# Nanobody swaps against a PTS EIIA type-4 domain

The target was a PTS EIIA type-4 domain-containing protein from Lachnospiraceae, possibly represented by just one domain. Its binding site joined two helical stretches and a loop. All structures and outcomes here were computed predictions, not laboratory measurements.

Target sequence: MTGIIVTGHGTFPEGILSAVSLVAGKPDNTEAVNFEMGQSSEDLKDSMAKAMESLEGDEILILADLVGGTPFNTAAALRKARTDKRIKVIAGVNMAAMVEAVFSRPMYGLDELAVALLAAGREGLRDLDALDSEEEAPEFEDGL

Starting nanobody: EVQLVESGGGLVQAGGSLRLSCVASGIGSEMKLMAWYRQPPGNERDWVATIRRDGTKYADSVKGRFTVSRDNAKNTLYLQMNSLEPEDTATYYCWDVDEDIWGQGTLVTVSS

Co-folded model of the target and the binder:
Amino acid sequence: MTGIIVTGHGTFPEGILSAVSLVAGKPDNTEAVNFEMGQSSEDLKDSMAKAMESLEGDEILILADLVGGTPFNTAAALRKARTDKRIKVIAGVNMAAMVEAVFSRPMYGLDELAVALLAAGREGLRDLDALDSEEEAPEFEDGL
Amino acid sequence: EVQLVESGGGLVQAGGSLRLSCVASGIGSEMKLMAWYRQPPGNERDWVATIRRDGTKYADSVKGRFTVSRDNAKNTLYLQMNSLEPEDTATYYCWDVDEDIWGQGTLVTVSS
């Protein structure tokens, strides 16, 4: 089963995994790696490497908050250095992508999982105005 | 507006089985992402299982004993509970995650 590392600024990784855990339970073979105020890029690299060692298997999906940020660049560097692993790095993850990853991971290898996750993430970022294309307009959206 | 109504709870002996139902009514319910939670007496609600169109996940404590299924024609979610243990005693709730609506719950009591 593909291992997952979620990384990003502040507590974004713990936060998104908290939301996933509420919706679909704590995901197996998955680690959060925060990049918080006061950490160096080397601290992050060490944390990410430790997370990688705790995961089972040789296929790893690293999900980052932003393209070009320190978590993303650190993941890219580790991918280059770790020739013993197959690693994909994807940025801009959201809840739709995370839920897709959790449900599709048992059925897919790394490459197929990445395709499914990207599609779900893109589809999951929706404008309310686009949702009412079948009606004149929604009266309201009422959530808690 | 969507409403969820759980049913099928009751008193059962340890080792027994029950099937819970959660019927969704109202306009707009698609039941895309549904969950079962349970609240043991005096405790917080615990996650039991989540079903999506293409998969289901279970809490470790119920894996292999509980099964979630769905009948889309009837807008009904089921929880089949087998090999029940006293620790399964709880009020069981269904949750429509997309609509953020909970049912009122159905009580399951498992006696020794």

Residues were numbered sequentially along each chain, without an antibody numbering scheme. On the target, the site comprised helical Ser21 to Ala24, the loop from Gly25 to Asp28, and helical residues between Val99 and Met107. Each step was compared with the reference, the best design up to that point, beginning with the starting nanobody.

## Step 1: Lys57→Trp and Trp95→Lys

Lys57→Trp in CDR2 and Trp95→Lys in CDR3 were together predicted to be harmful. The binder's Lys57 had rested against target Ala24, Val102 and Phe103, and its Trp95 against Leu22. The variant could not be placed reliably. A bulky ring at 57 or a charge beside a leucine could each have been responsible.

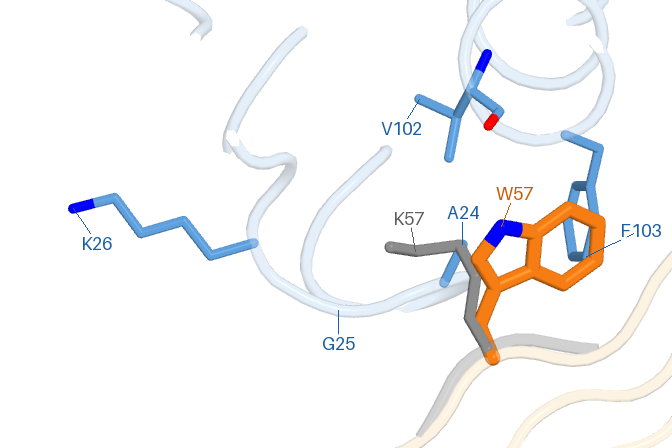
Lys57→Trp, overlaid on the earlier design's pose near Ala24, Val102 and Phe103, with the old side chain gray, the new one orange and target residues blue. Dashes in these pictures mark polar contacts in a single prediction; the discussion ignores those that don't recur across predictions.

## Step 2: Arg52→Gln and Thr56→Ser

With the CDR2 swaps Arg52→Gln and Thr56→Ser, the design came out behind in the prediction. Arg52 had formed a salt bridge with target Glu100 and leaned on Phe103, which Thr56 only grazed. Neutral glutamine cannot form that bridge, but the variant's position was too uncertain to establish a cause.

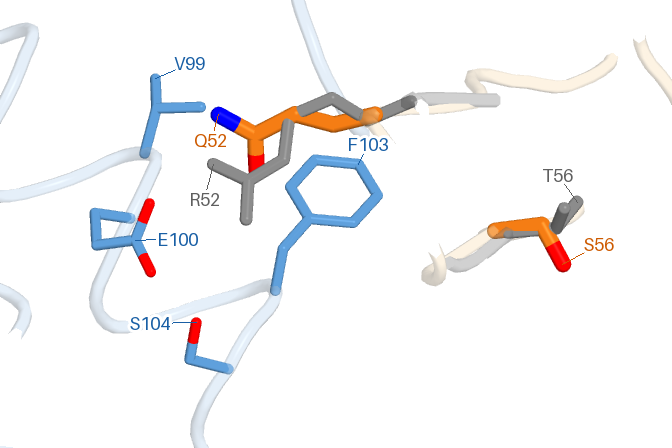
Arg52→Gln and Thr56→Ser near target Val99, Glu100 and Phe103.

## Step 3: Arg52→Tyr and Gly55→Met

Arg52→Tyr and Gly55→Met, both in CDR2, greatly improved the modelled interface. Tyr52 traded the salt bridge for a hydrogen bond to target Glu100 and packed against Val99, Glu100 and Phe103. Where glycine had scarcely reached Phe103, Met55 covered Phe103, Ser104 and Met107. The binder's Leu33 also gained contact with Val99. Broader coverage of this largely nonpolar helix probably explained the gain, and the design became the reference.

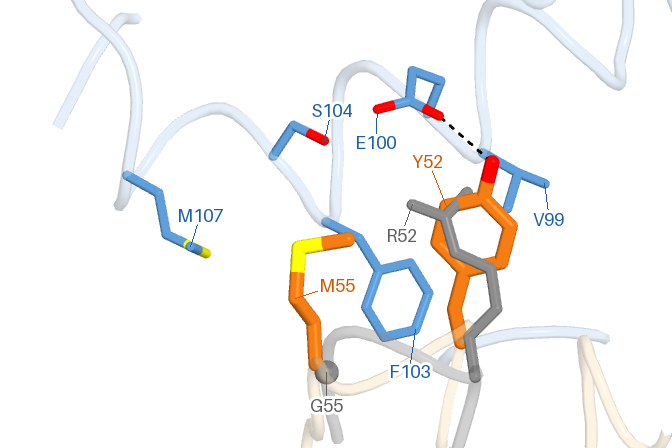
Arg52→Tyr and Gly55→Met beside target Val99, Glu100, Phe103, Ser104 and Met107.

## Step 4: Leu33→Phe and Met55→Gly

Combining Leu33→Phe in CDR1 with Met55→Gly was computed to be unfavorable. Phe33 met target Val23 and Val99, as leucine had. Gly55, however, gave up nearly all of methionine's contacts, and the binder's Tyr52 lost its hydrogen bond and packing with Glu100. The missing methionine seemed the likelier cause, and the reference was retained.

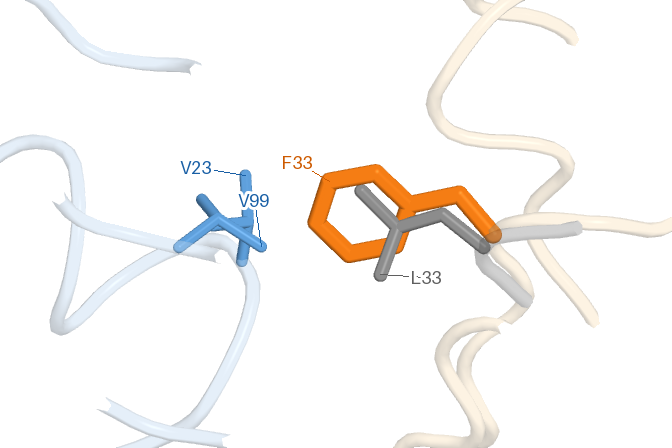
Leu33→Phe beside target Val23 and Val99.

## Step 5: Leu33→Phe and Lys57→Arg

The variant carrying Leu33→Phe and Lys57→Arg was expected to be a stronger binder. Phe33 again lay against target Val23 and Val99. Arg57 kept lysine's packing with Val102 and Phe103 and added hydrogen bonds to the backbone of Ala24 and Lys26. Arginine's several hydrogen-bond donors suit exposed loop carbonyls, which may have outweighed two like-charge approaches: Arg57 to target Arg105, and framework Asp60 to target Asp28. Both swaps entered the reference, their shares of the gain unresolved.

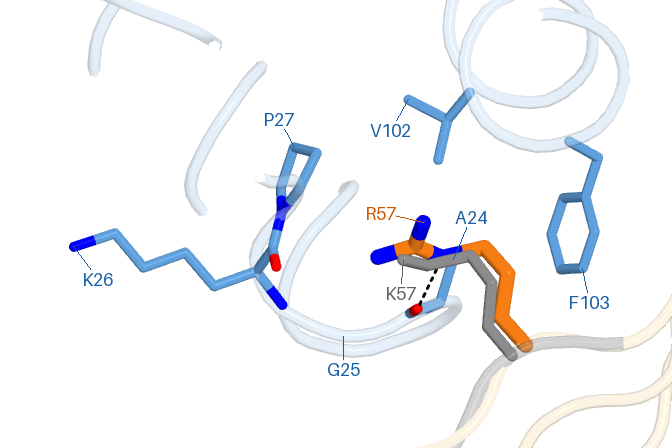
Lys57→Arg beside target Ala24 to Pro27, Val102 and Phe103.

## Step 6: Thr50→Ser and Val97→Ile

Thr50→Ser in CDR2 and Val97→Ile in CDR3 were jointly predicted to be helpful. Ser50 preserved threonine's hydrogen bond to the backbone of target Val23 and its contact with Phe103, while releasing Ala24. Ile97, like valine, sat against Val23, and the binder's Phe33 now reached Phe103. The smaller serine may have let the rings settle together, or the larger isoleucine may have covered Val23 better. Both were carried forward.

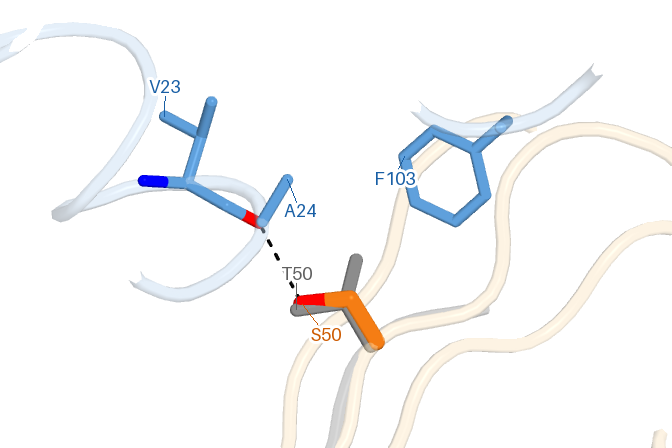
Thr50→Ser beside target Val23, Ala24 and Phe103.

## Step 7: Ile51→Leu and Tyr52→Ser

After Ile51→Leu and Tyr52→Ser in CDR2, the modelled interface deteriorated. Either residue at 51 only brushed target Phe103. Tyr52 had packed against both Val99 and Phe103 in the reference, whereas serine reached only Phe103, suggesting a cost for uncovering the valine.

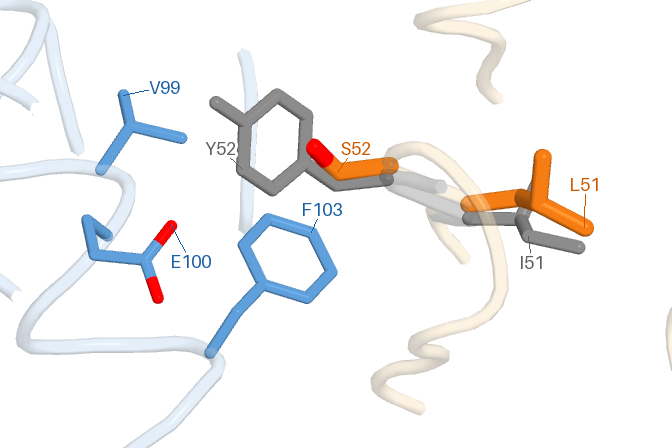
Tyr52→Ser and Ile51→Leu near target Val99, Glu100 and Phe103.

## Step 8: Tyr52→Lys and Arg57→Leu

Tyr52→Lys with Arg57→Leu came out behind the reference in the prediction. Lys52 still lay along target Val99 and Phe103, and Leu57 still met Val102 and Phe103. Leucine's side chain, however, could not replace arginine's hydrogen bonds, which in the reference reached the backbone of Ala24, Gly25 and Lys26. The binder's Met55 also left Ser104. Ending the close approach to target Arg105 apparently did not compensate.

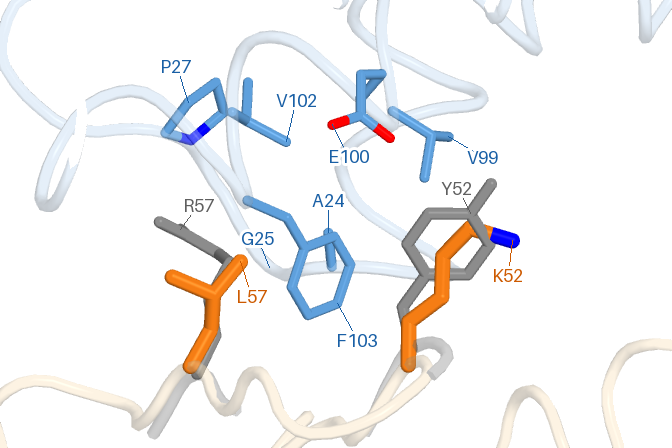
Arg57→Leu and Tyr52→Lys near target Ala24, Gly25, Val99 and Phe103.

## Step 9: Met55→Pro and Arg57→Leu

Pairing Met55→Pro with Arg57→Leu was computed to be highly unfavorable. Leu57 again lacked the hydrogen bonds to the target backbone. Pro55 touched target Phe103 and Met107, where methionine had touched Phe103 and Ser104. Proline also restricts the backbone and may have strained CDR2, although the contacts alone did not explain the size of the loss.

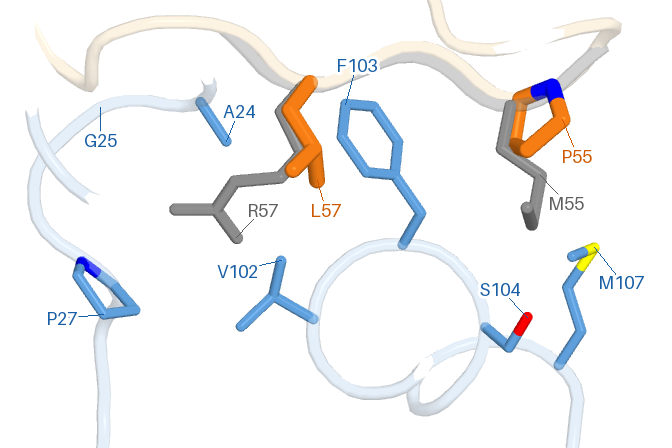
Arg57→Leu and Met55→Pro near target Ala24, Phe103, Ser104 and Met107.

## Step 10: Tyr52→Leu and Arg53→Lys

The CDR2 swaps Tyr52→Leu and Arg53→Lys gave what was expected to be a weaker binder. Leu52 kept target Phe103 but lost Val99. Arg53 had formed a salt bridge with Glu100, while Lys53 made no lasting contact with the target. Positive charge alone therefore did not preserve the bridge, perhaps because lysine lacks arginine's reach and broad tip.

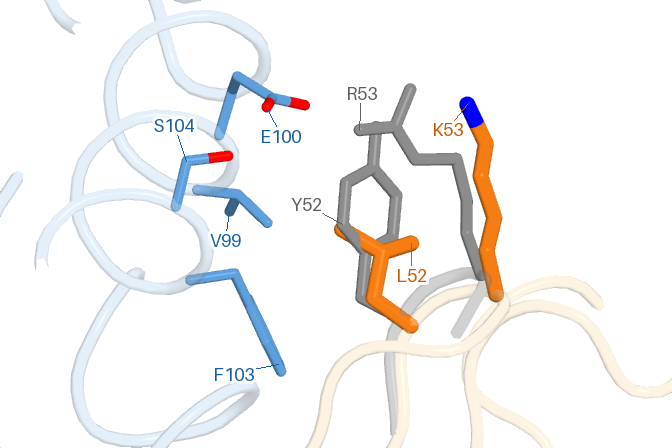
Tyr52→Leu and Arg53→Lys near target Val99, Glu100 and Phe103.

## Step 11: Tyr52→Leu and Ile97→Ser

Tyr52→Leu together with Ile97→Ser was predicted to be very harmful. This time Leu52 packed against target Val99, Glu100 and Phe103, so uncovering Val99 could not be the explanation. Small, polar Ser97 lost isoleucine's contact with Val23, and the binder's Trp95 came away from Leu22. Weakened hydrophobic packing by CDR3 probably outweighed relief of the like-charge approach between binder Asp60 and target Asp28.

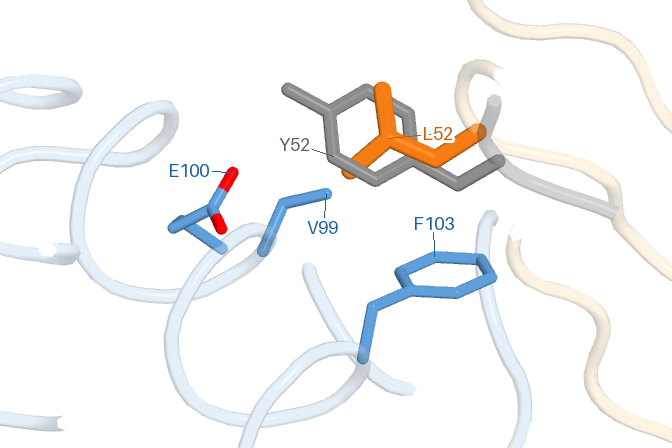
Tyr52→Leu beside target Val99, Glu100 and Phe103.

## Step 12: Tyr52→Phe and Trp95→Tyr

With Tyr52→Phe and Trp95→Tyr, the modelled interface deteriorated sharply. Phe52 retained tyrosine's contacts with target Val99 and Phe103. Trp95 had covered Leu22 and Val23, but Tyr95 made no persistent target contact. The smaller ring may have been unable to span that patch, though removing the hydroxyl at 52 could also have contributed.

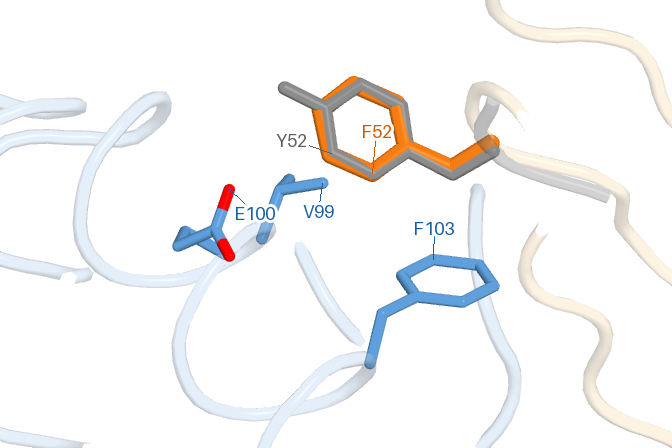
Tyr52→Phe beside target Val99, Glu100 and Phe103.

## Step 13: Met55→Gly and Arg57→Lys

Restoring two starting residues, through Met55→Gly and Arg57→Lys, put the design far behind in the prediction. Gly55 lost target Ser104 and hardly reached Phe103. Lys57 rested against Ala24 and Phe103, without arginine's backbone hydrogen bonds or its contact with Val102. A new salt bridge from binder Lys63 to target Asp28 evidently could not offset these losses.

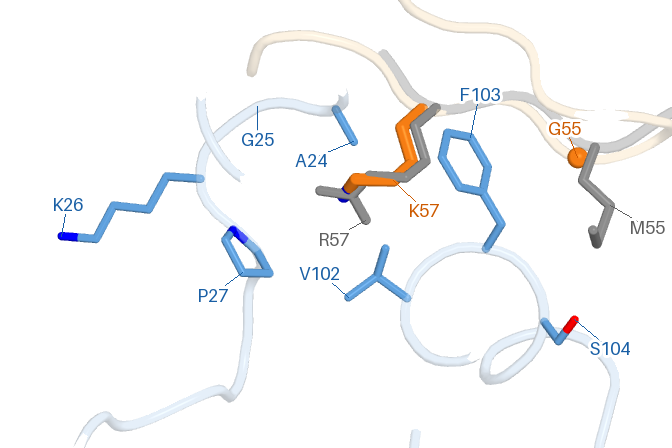
Arg57→Lys and Met55→Gly near target Ala24 to Pro27, Phe103 and Ser104.

## Step 14: Ser50→Leu and Thr56→Ile

Ser50→Leu and Thr56→Ile in CDR2 were computed to be strongly unfavorable. Ser50 had hydrogen-bonded to the backbone of target Val23 and touched Phe103, while Thr56 was peripheral. No dependable binding arrangement emerged for the variant. Leucine lacks the hydroxyl shared by serine and threonine and may have crowded position 50, but this remained an inference.

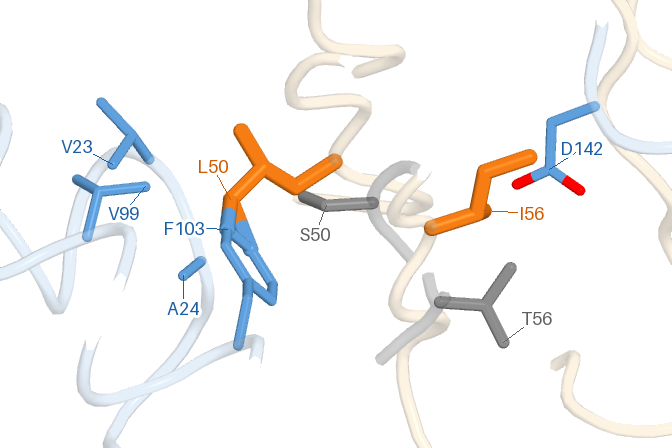
Ser50→Leu and Thr56→Ile near target Val23, Ala24 and Phe103.

## Step 15: Phe33→Tyr and Tyr52→Phe

The design with Phe33→Tyr and Tyr52→Phe was expected to be a much weaker binder. Both rings kept their partners on the target: Val23, Val99 and Phe103 for position 33, and Val99 and Phe103 for position 52. Tyr33 even added a hydrogen bond to the Val23 backbone. The contacts thus left the loss unexplained, although burying a hydroxyl among nonpolar residues can be costly.

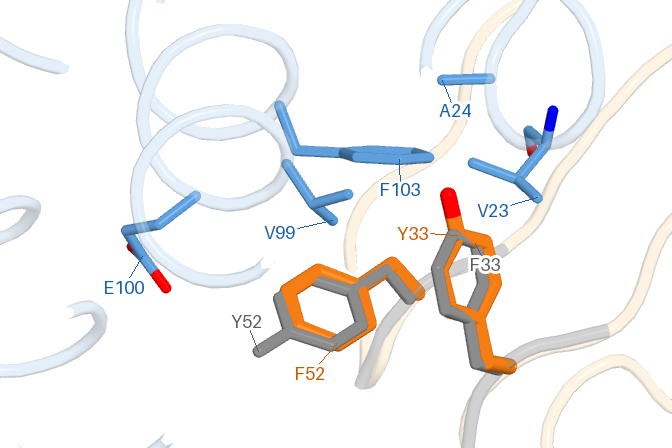
Phe33→Tyr and Tyr52→Phe beside target Val23, Val99 and Phe103.

## Step 16: Phe33→Tyr and Tyr52→Arg

Phe33→Tyr combined with Tyr52→Arg was predicted to be harmful. Tyr33 made the same contacts as in step 15. Arg52 packed against target Val99, Glu100 and Phe103 and formed a salt bridge with Glu100, while binder Lys63 paired with target Asp28. These bridges may have made the loss smaller than with Phe52, but the added contacts did not explain why the design still trailed the reference.

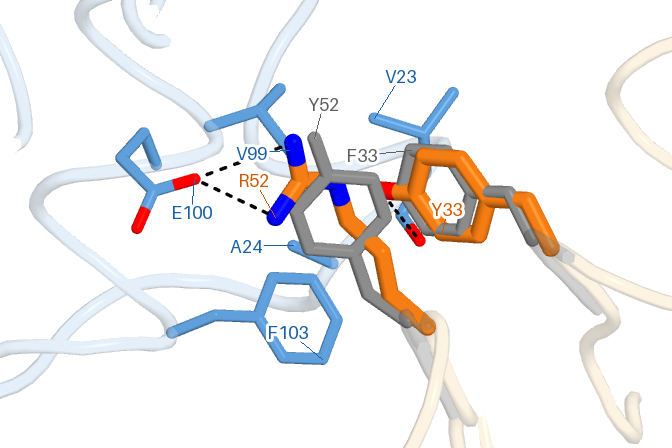
Phe33→Tyr and Tyr52→Arg beside target Val23, Val99, Glu100 and Phe103.

## The resulting design

The best design overall was the reference from step 6, carrying Leu33→Phe, Thr50→Ser, Arg52→Tyr, Gly55→Met, Lys57→Arg and Val97→Ile. It came out far ahead of the starting nanobody in the prediction, and its interface was modelled with confidence.

Final nanobody: EVQLVESGGGLVQAGGSLRLSCVASGIGSEMKFMAWYRQPPGNERDWVASIYRDMTRYADSVKGRFTVSRDNAKNTLYLQMNSLEPEDTATYYCWDIDEDIWGQGTLVTVSS

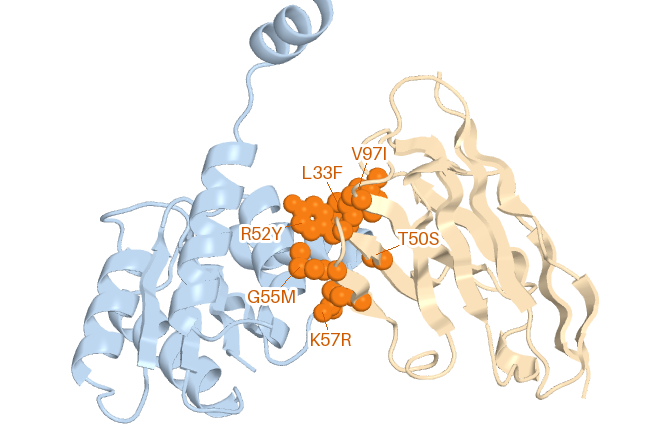
The final complex, with the target pale blue, the binder pale orange and side chains that differ from the start shown as orange spheres.

## What the target wanted from a binder

Because swaps came in pairs, preferences at single positions were inferred. The predictions favored surrounding target Phe103 with large side chains: phenylalanine at binder position 33 and tyrosine at 52, both also reaching Val99, and methionine at 55. Target Leu22 and Val23 called for hydrophobic cover, supplied by Trp95 and Ile97 in CDR3, while framework Trp47 lay over Ala24 and Gly25.

The favored polar contacts mostly involved the target's backbone. Binder Tyr37 hydrogen-bonded to Leu22, a small hydroxyl-bearing residue at 50 to Val23, and Arg57 to Ala24 through Lys26. Binder Arg53 supplied the salt bridge with target Glu100.

The predictions argued against shrinking the residues at 55, 95 or 97, placing leucine at 50, and substituting even lysine for either interface arginine. Designs with tyrosine at 33, or without it at 52 once it was in place, also fell behind. An extra hydrogen bond or salt bridge did not by itself ensure stronger predicted binding.